# Changing a minibinder against phosphopantetheine adenylyltransferase

The target, phosphopantetheine adenylyltransferase from Desulforudis audaxviator: MKIAVYPGSFDPITNGHLDVIQRAAQVFDQVVVAVAHSSTKEPLFSIEERLDMLRVVLQKLPNVRVDAYRGLTVRYAREQGARALIRGLRAVSDFEYEFTMALTNKKLAPEIETVFLMTEAKYSFISSGSVKEVARYGGCLEDMVPVPVERILRDKFGMRGEG

The starting binder, 90 residues long: MSLAELVLKLLEAIKEKAESNEEIKKGIDFLIEFGKEHPELIIPAIRIAIPLVDDQDIADKVKPALAYYDAGDIPGALPEFEKALEEVQQ

Modelled complex:
């Protein structure tokens, strides 16, 4: 059974994340989408809000499950029996950061490989950060996030729908 | 002192704060050796070390230095890394 972990903040999940998850679900027998607890970030959504969004968005993918964890990502991945950590790469991704992180994780857990999945070109510039910025200023979220997430973002900022 | 040498000292100080956690310490040791071999990647190295230790106090101490660096103000970043080193060593 080939299990992969896709760790991230998912604050919120974007169409870029969803693209990576859907493609990983074609490659691995099971994908664990894992929300990392972090004391060094200031998330827009609580851990429970993020888990709820993921569950709604991913409910039609039978080999995908959602979880949250604390501590080292590779320890969590090992506990899940995973042989791969998934990272999404975009055109604007910080490759040096991702490369260094993959090497560090390999040092810590040699049995776990980091697998990079390139997002489709249309999602290359979408990040949770850019989504939050657009939402904060009342911009159009169409095609940036799944529809349920768009509604949640609008409610969070008290926005009226703008197309 | 070069930016890389200063940040390597900062990584050593951060490692000392993680001394009771062997997996975190091993990760920071790797980042220190990696930064020595690839000083042009020293900033990615410390960016990874901060969430690895998962310590808000350390993150807050280093944040100003990274902000100057991200703005392209390397002369401004150096004193902030020195300040971060002193504060972490306390």
């Amino acid at each position: 059974m080939k299990i992969a972990v896709y760790p991230g903040s998912f604050d919120p999940i974007t169409n870029g994340h969803l693209d990576v998850i859907q493609r990983a679900a074609q490659v691995f027998d099971q994908v664990v989408v894992a929300v990392a607890h972090s004391s060094t970030k200031e998330p827009l959504f609580s851990i429970e809000e993020r888990l709820d969004m993921l569950r709604v968005v991913l409910q039609k993918l039978p080999n995908v499950r959602v979880d949250a964890y604390r501590g080292l990502t590779v320890r969590y991945a090992r506990e899940q029996g995973a042989r791969a950590l998934i990272r999404g790469l975009r055109a604007v991704s910080d490759f040096e950061y991702e490369f260094t992180m993959a090497l560090t994780n390999k040092k810590l857990a040699p049995e776990i490989e980091t697998v990079f999945l390139m997002t489709e070109a249309k999602y290359s510039f979408i990040s949770s950060g850019s989504v939050k910025e657009v939402a904060r200023y009342g911009g159009c979220l169409e095609d940036m996030v799944p529809v349920p997430v768009e509604r949640i973002l609008r409610d969070k900022f008290g926005m009226r729908g703008e197309g | 002192m070069s930016l890389a040498e200063l940040v390597l000292k900062l990584l050593e100080a951060i490692k000392e704060k993680a001394e009771s956690n062997e997996e975190i310490k091993k990760g920071i040791d790797f980042l220190i050796e990696f930064g020595k071999e690839h000083p042009e990647l020293i900033i990615p190295a410390i960016r990874i070390a901060i969430p690895l230790v998962d310590d808000q106090d350390i993150a807050d101490k280093v944040k100003p230095a990274l902000a100057y660096y991200d703005a392209g103000d390397i002369p401004g970043a150096l004193p902030e890394f020195e300040k971060a080193l002193e504060e972490v060593q306390q």

The site centres on a helical stretch of the target, where Tyr97, Thr100, Met101, Leu103, Thr104 and Leu108 offer largely nonpolar surface alongside Glu96 and Lys107. The target also presents Leu72 near positively charged Arg75 and Arg78, and a polar loop from His37 to Lys41.

All structures here are computed, and each verdict on binding is a prediction from a modelled interface, not a measurement. Each round changes the parent, meaning the best design so far, and only improvements carry forward.

1. Does G27H+L52F sacrifice binding strength? Yes, predicted strength falls sharply. In the parent, binder Gly27 in helix 2 grazes target Thr104 and Leu108, while binder Leu52 in helix 3 rests on target Leu72. The variant cannot be placed reliably, so crowding by either larger side chain is only a guess.

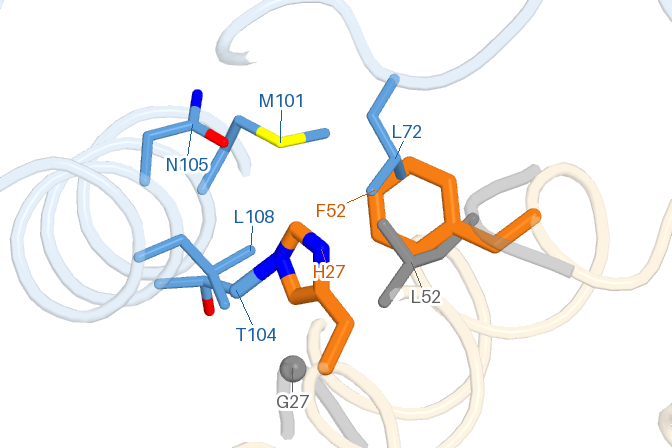
G27H+L52F, with old side chains gray, new ones orange, and target Leu72, Met101, Thr104, Asn105 and Leu108 blue. The close-ups each come from a single predicted structure, whose polar contacts are dashed; the text counts only contacts that most of the models share.

2. Is binding impaired by D54N+D55G? No, it is predicted to be preserved. These binder loop positions give up a hydrogen bond to target Ser39 and a light touch on Thr40, and binder Leu52 slips from target Leu72. The contacts do not explain why this is tolerated.

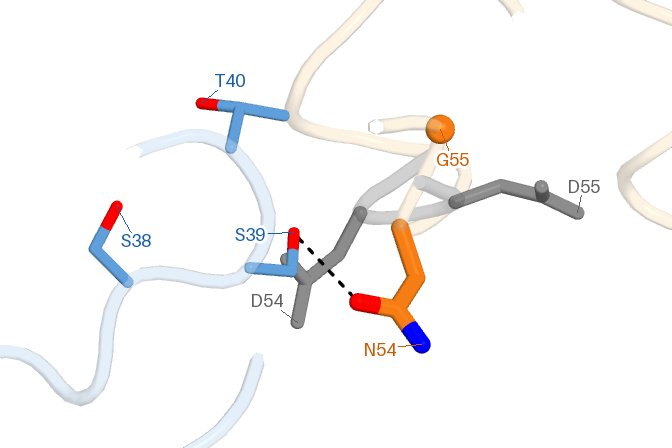
D54N+D55G beside target Ser38, Ser39 and Thr40.

3. How does P51H stack up against the parent? Far ahead in predicted binding, and it becomes the new parent. Binder Pro51 in helix 3 only brushes target Thr40, whereas histidine lies against target Met101, plausibly filling unused space. Binder Asp54 also gains a hydrogen bond to target Ser38, though binder Leu52 loosens from target Leu72.

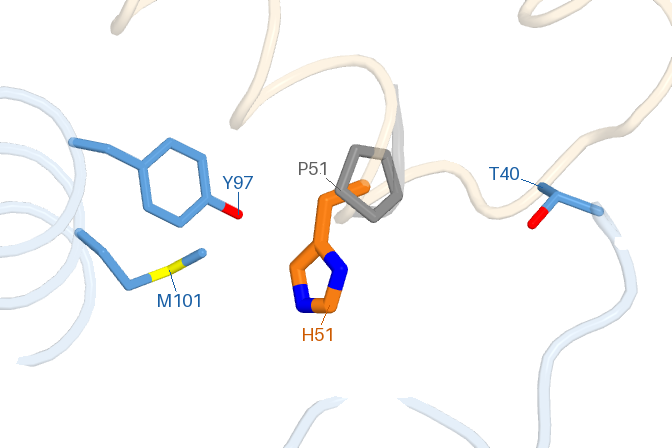
P51H with target Thr40, Tyr97 and Met101.

4. Does E23F tend to improve or spoil binding? It is predicted to spoil it. Binder Glu23 in helix 2 touches target Leu72 and forms a salt bridge with Arg75. Phenylalanine touches both but cannot pair charges, a likely reason for the drop. Binder Asp54 also loses its packing against target Ser38.

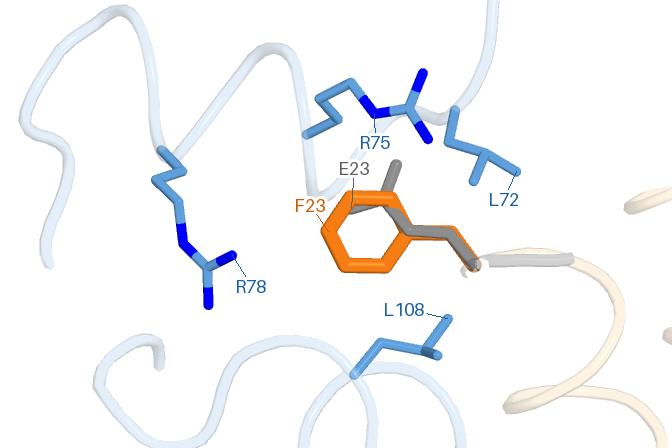
E23F with target Leu72, Arg75, Arg78 and Leu108.

5. What does Q56N do to binding? It leaves predicted binding about unchanged. Binder Gln56 in helix 4 skims target Ser39 and Thr40. The shorter asparagine forms a hydrogen bond to that serine's backbone, perhaps gaining little because water makes an equally good partner.

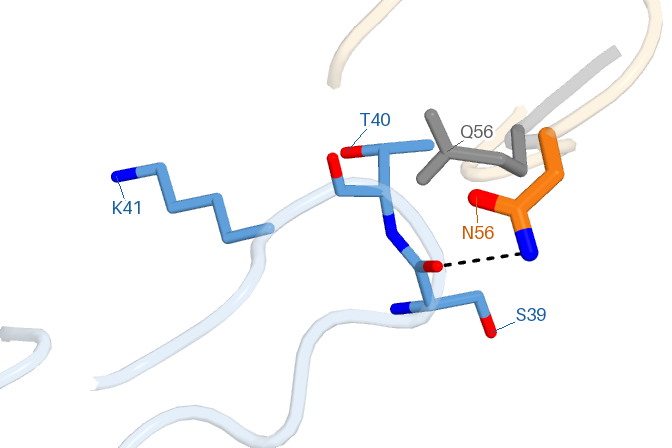
Q56N beside target Ser39, Thr40 and Lys41.

6. Is it true that H51F would impair recognition of the target? No, modelled recognition stays steady. Either ring at binder position 51 sits against target Met101, suggesting that covering this nonpolar side chain matters more than histidine's polar atoms. The parent keeps His51.

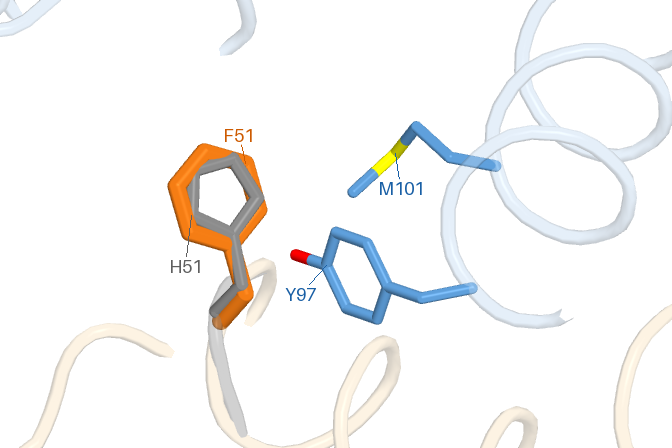
H51F with target Tyr97 and Met101.

7. Does E23W+R47V sacrifice binding strength? Yes, computed strength drops. Binder Trp23 spreads over target Leu72, Val74, Arg75 and Leu108 but forfeits the salt bridge. Binder Val47, like the arginine it replaces, meets target Tyr97, and binder Phe34 gains target Phe99. The lost charge pair may outweigh the added surface, though R47V could contribute.

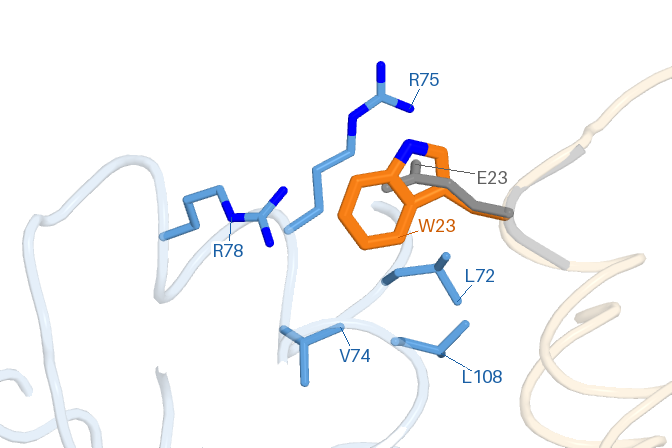
E23W with target Leu72, Val74, Arg75, Arg78 and Leu108.

8. Is binding impaired by D55E? No, it is expected to hold. Both acidic side chains at binder loop position 55 scarcely reach target Thr40, so the extra length apparently finds nothing useful.

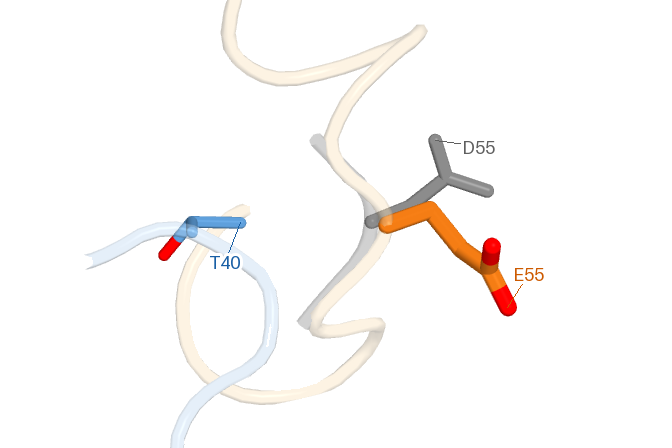
D55E near target Thr40.

9. How does I48L compare with the parent? Far behind in predicted binding. Binder Ile48 in helix 3 nestles among target Tyr97, Thr100 and Met101. Leucine keeps these and adds target Thr104, but binder His51 loses target Met101. Moving the side chain's branch point outward may disturb that neighbouring ring.

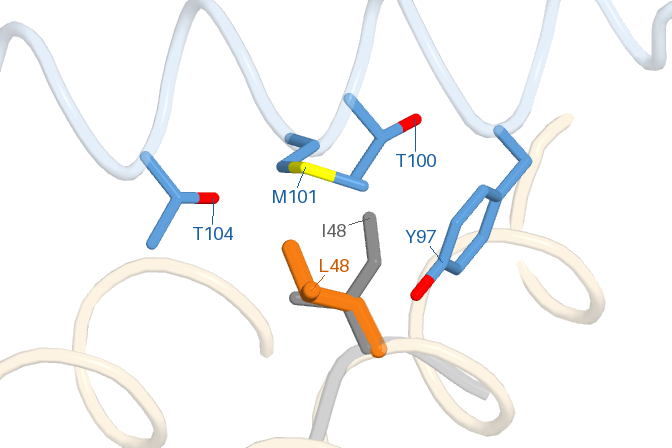
I48L with target Tyr97, Thr100, Met101 and Thr104.

10. Does I48S tend to improve or spoil binding? Neither, by prediction. Of the isoleucine's target partners, serine retains only Met101, and binder Asp54 loses a hydrogen bond to target Ser39. Binder His51 keeps its contact, which may be why a small polar residue is tolerated where leucine is not.

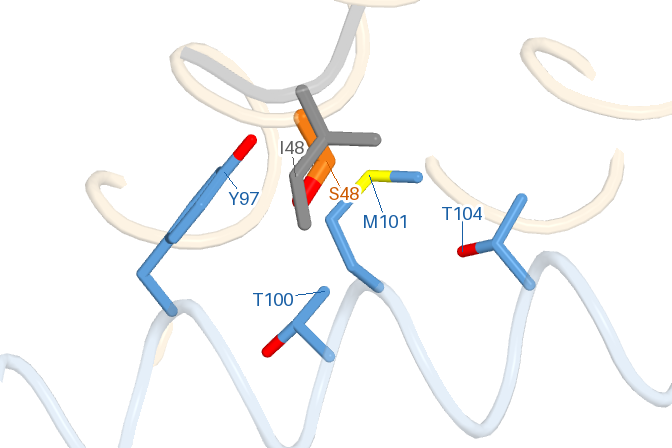
I48S with target Tyr97, Thr100, Met101 and Thr104.

11. What does I24N do to binding? It impairs predicted binding. Binder Ile24 in helix 2 leans on target Leu72, which asparagine hardly touches. A polar amide is probably a poor partner for that hydrocarbon side chain.

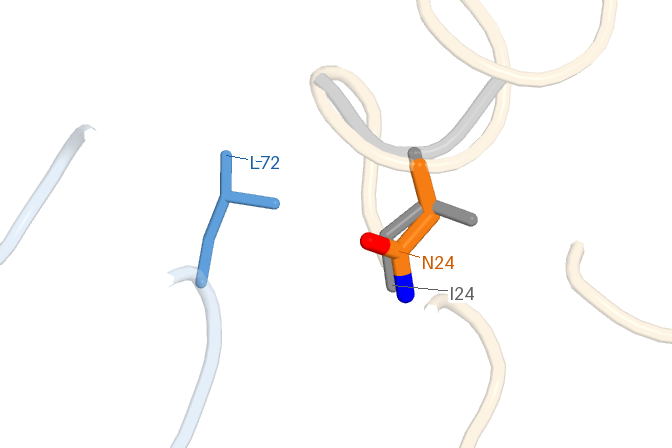
I24N beside target Leu72.

12. Is it true that L52M+A59L would impair recognition? No, predicted recognition stays level. Glancing contacts become closer ones, with binder Met52 against target Leu72 and binder Leu59, in helix 4, against target Thr40. More packing at these spots seems to bring no net benefit.

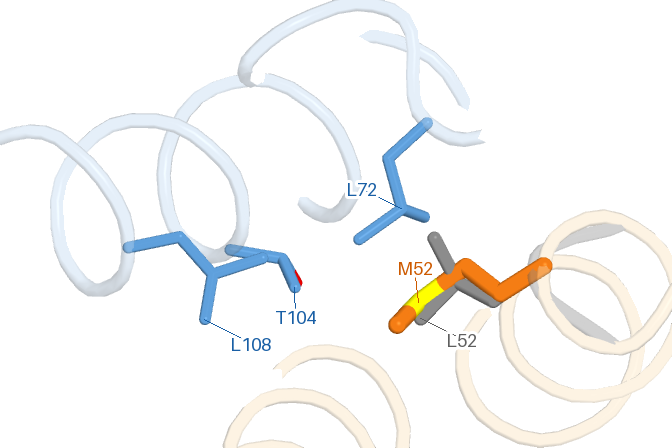
L52M with target Leu72, Thr104 and Leu108.

13. Does E23F+I24F sacrifice binding strength? Yes, the predicted loss is large. Binder Phe23 trades the salt bridge to target Arg75 for broader packing, while binder Phe24 keeps contact with target Leu72 and binder Leu52 joins it. Since E23F alone costs less, the second ring probably adds harm, perhaps through crowding.

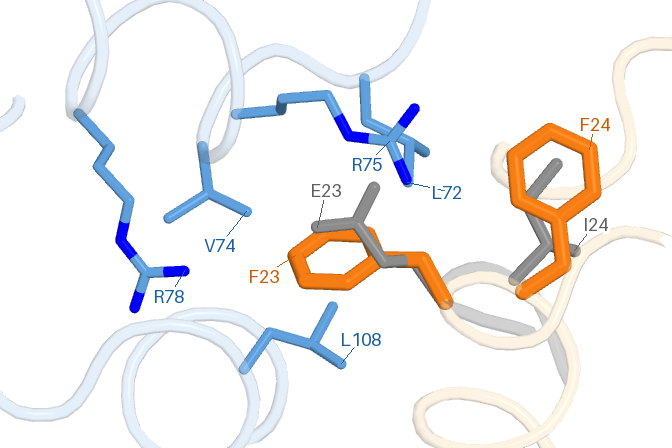
E23F+I24F with target Leu72, Val74, Arg75, Arg78 and Leu108.

14. Is binding impaired by E23Q+I48L? Yes, severely, in the prediction. Neutral binder Gln23 stays on target Leu72 but loses the salt bridge. Binder Leu48 again reaches target Thr104 as binder His51 leaves target Met101. I48L alone already causes a large drop, so the share due to E23Q is unclear.

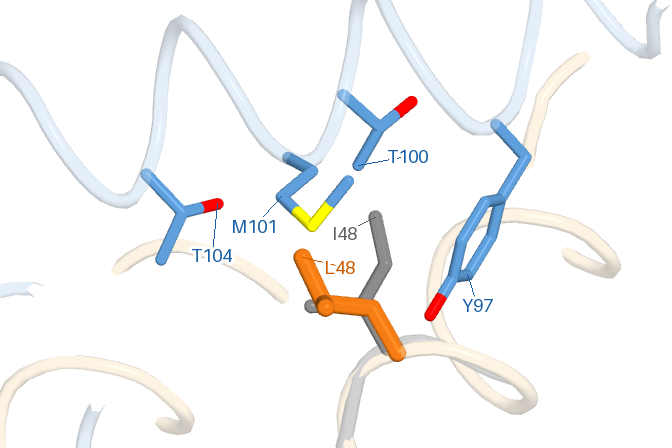
I48L among target Tyr97, Thr100, Met101 and Thr104.

15. How does F30K stack up against the parent? Far behind in computed binding. Binder Phe30 in helix 2 covers target Leu103, Thr104 and Lys107. The lysine variant has no dependable modelled position, but a positive charge plausibly suits neither the nonpolar patch nor the target's own lysine.

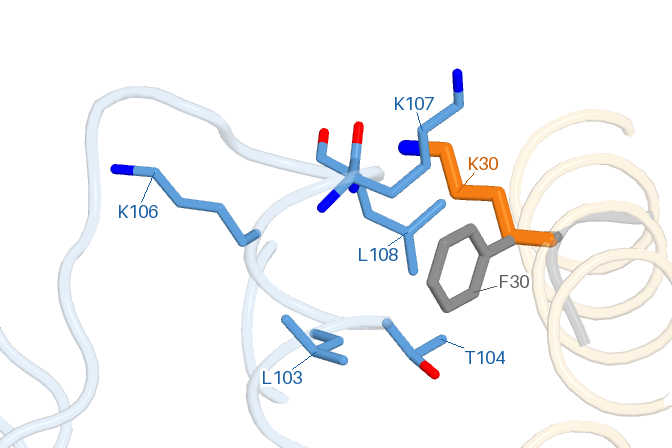
F30K laid onto the parent's pose, with target Leu103, Thr104, Lys106, Lys107 and Leu108.

16. Does F30V+D54Y tend to improve or spoil binding? It is predicted to spoil it badly. The smaller binder Val30 loses target Leu103 and picks up Leu108. Binder Tyr54 lies along target His37, Ser38 and Ser39 with a backbone hydrogen bond, but lacks aspartate's side-chain bonds. Binder Phe34, Leu41 and His51 lose target Thr100, Glu96 and Met101, respectively. Either change could drive this widespread loosening.

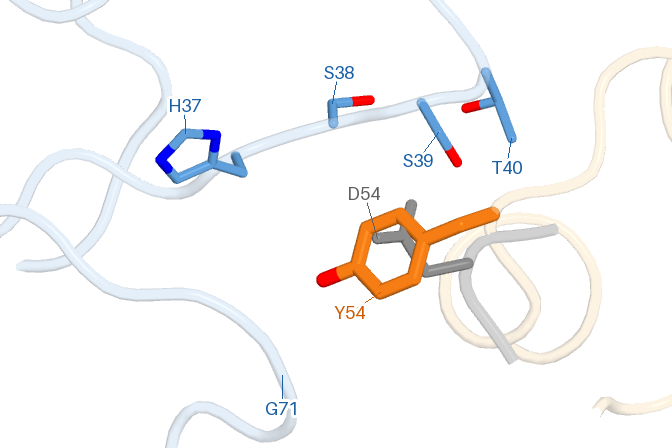
D54Y with target His37, Ser38, Ser39, Thr40 and Gly71.

17. What does D54E do to binding? It weakens modelled binding. Binder Asp54 forms hydrogen bonds with target Ser38 and Ser39, whereas glutamate manages only a backbone bond to Ser39. The charge is the same, so length probably matters. That would fit the tolerance of similarly short asparagine in round 2, albeit alongside D55G in an earlier parent.

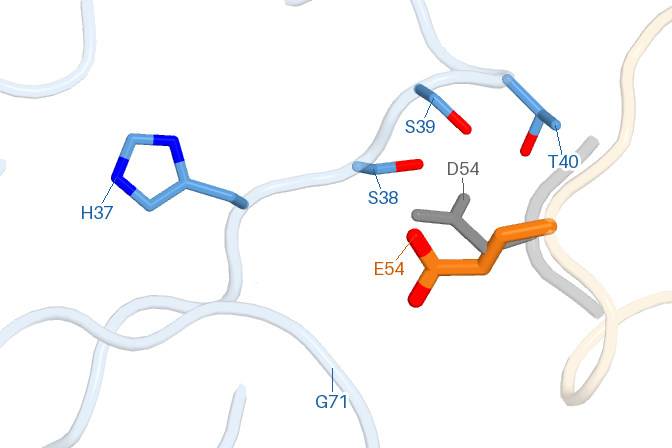
D54E with target His37, Ser38, Ser39, Thr40 and Gly71.

18. Is it true that L41M+I48V would impair recognition? No, predicted recognition improves, and both changes are kept. Binder Met41, in a loop, meets target Glu96 as leucine does. Binder Val48 retains target Tyr97, Thr100 and Met101 and adds Thr104, without costing binder His51 its contact. Compact valine may fit better, but neither change is tested alone.

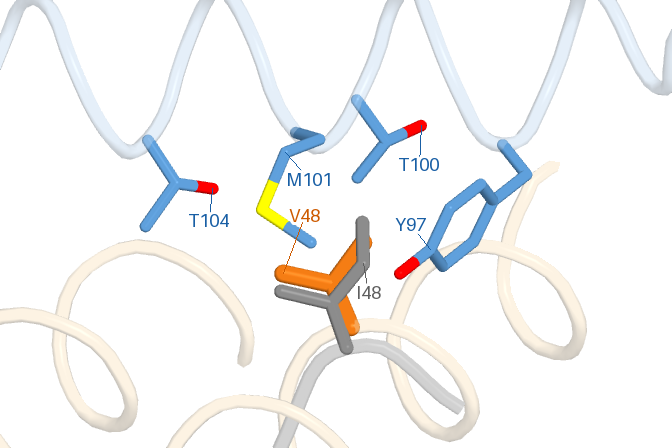
I48V with target Tyr97, Thr100, Met101 and Thr104.

The best design overall carries L41M+I48V+P51H. Its predicted binding is far better than the starting design's, and its interface is modelled with confidence.

Its sequence: MSLAELVLKLLEAIKEKAESNEEIKKGIDFLIEFGKEHPEMIIPAIRVAIHLVDDQDIADKVKPALAYYDAGDIPGALPEFEKALEEVQQ

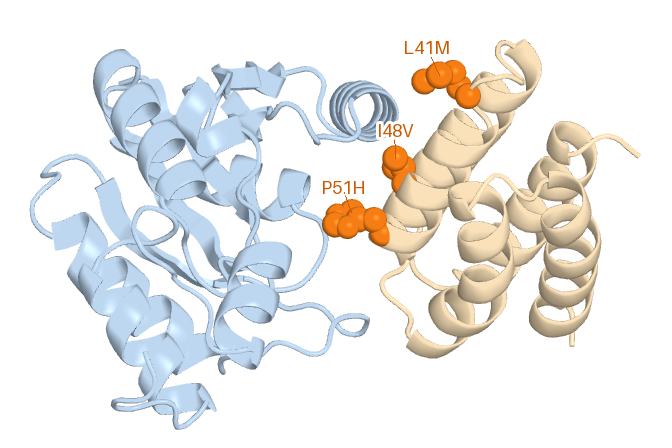
The whole final complex, with the target pale blue, the binder pale orange and side chains that differ from the start as orange spheres.

Against this target, the predictions favor a well-fitted, largely nonpolar centre. That means a ring at binder position 51, histidine or phenylalanine, on target Met101, and binder Phe30 over target Leu103, Thr104 and Lys107. Binder position 48 accepts isoleucine or serine, and does best as valine paired with Met41. Around this centre, they favor binder Glu23 opposite target Arg75, binder Ile24 on target Leu72, and short binder Asp54 at target Ser38 and Ser39.

On the binder, the predictions argue against leucine at 48, lysine at 30, asparagine at 24, glutamate at 54, aromatic rings in place of Glu23, and the bulkier pair G27H+L52F. Extra contact alone is no assurance of better predicted binding, especially when it costs the salt bridge or the ring on target Met101.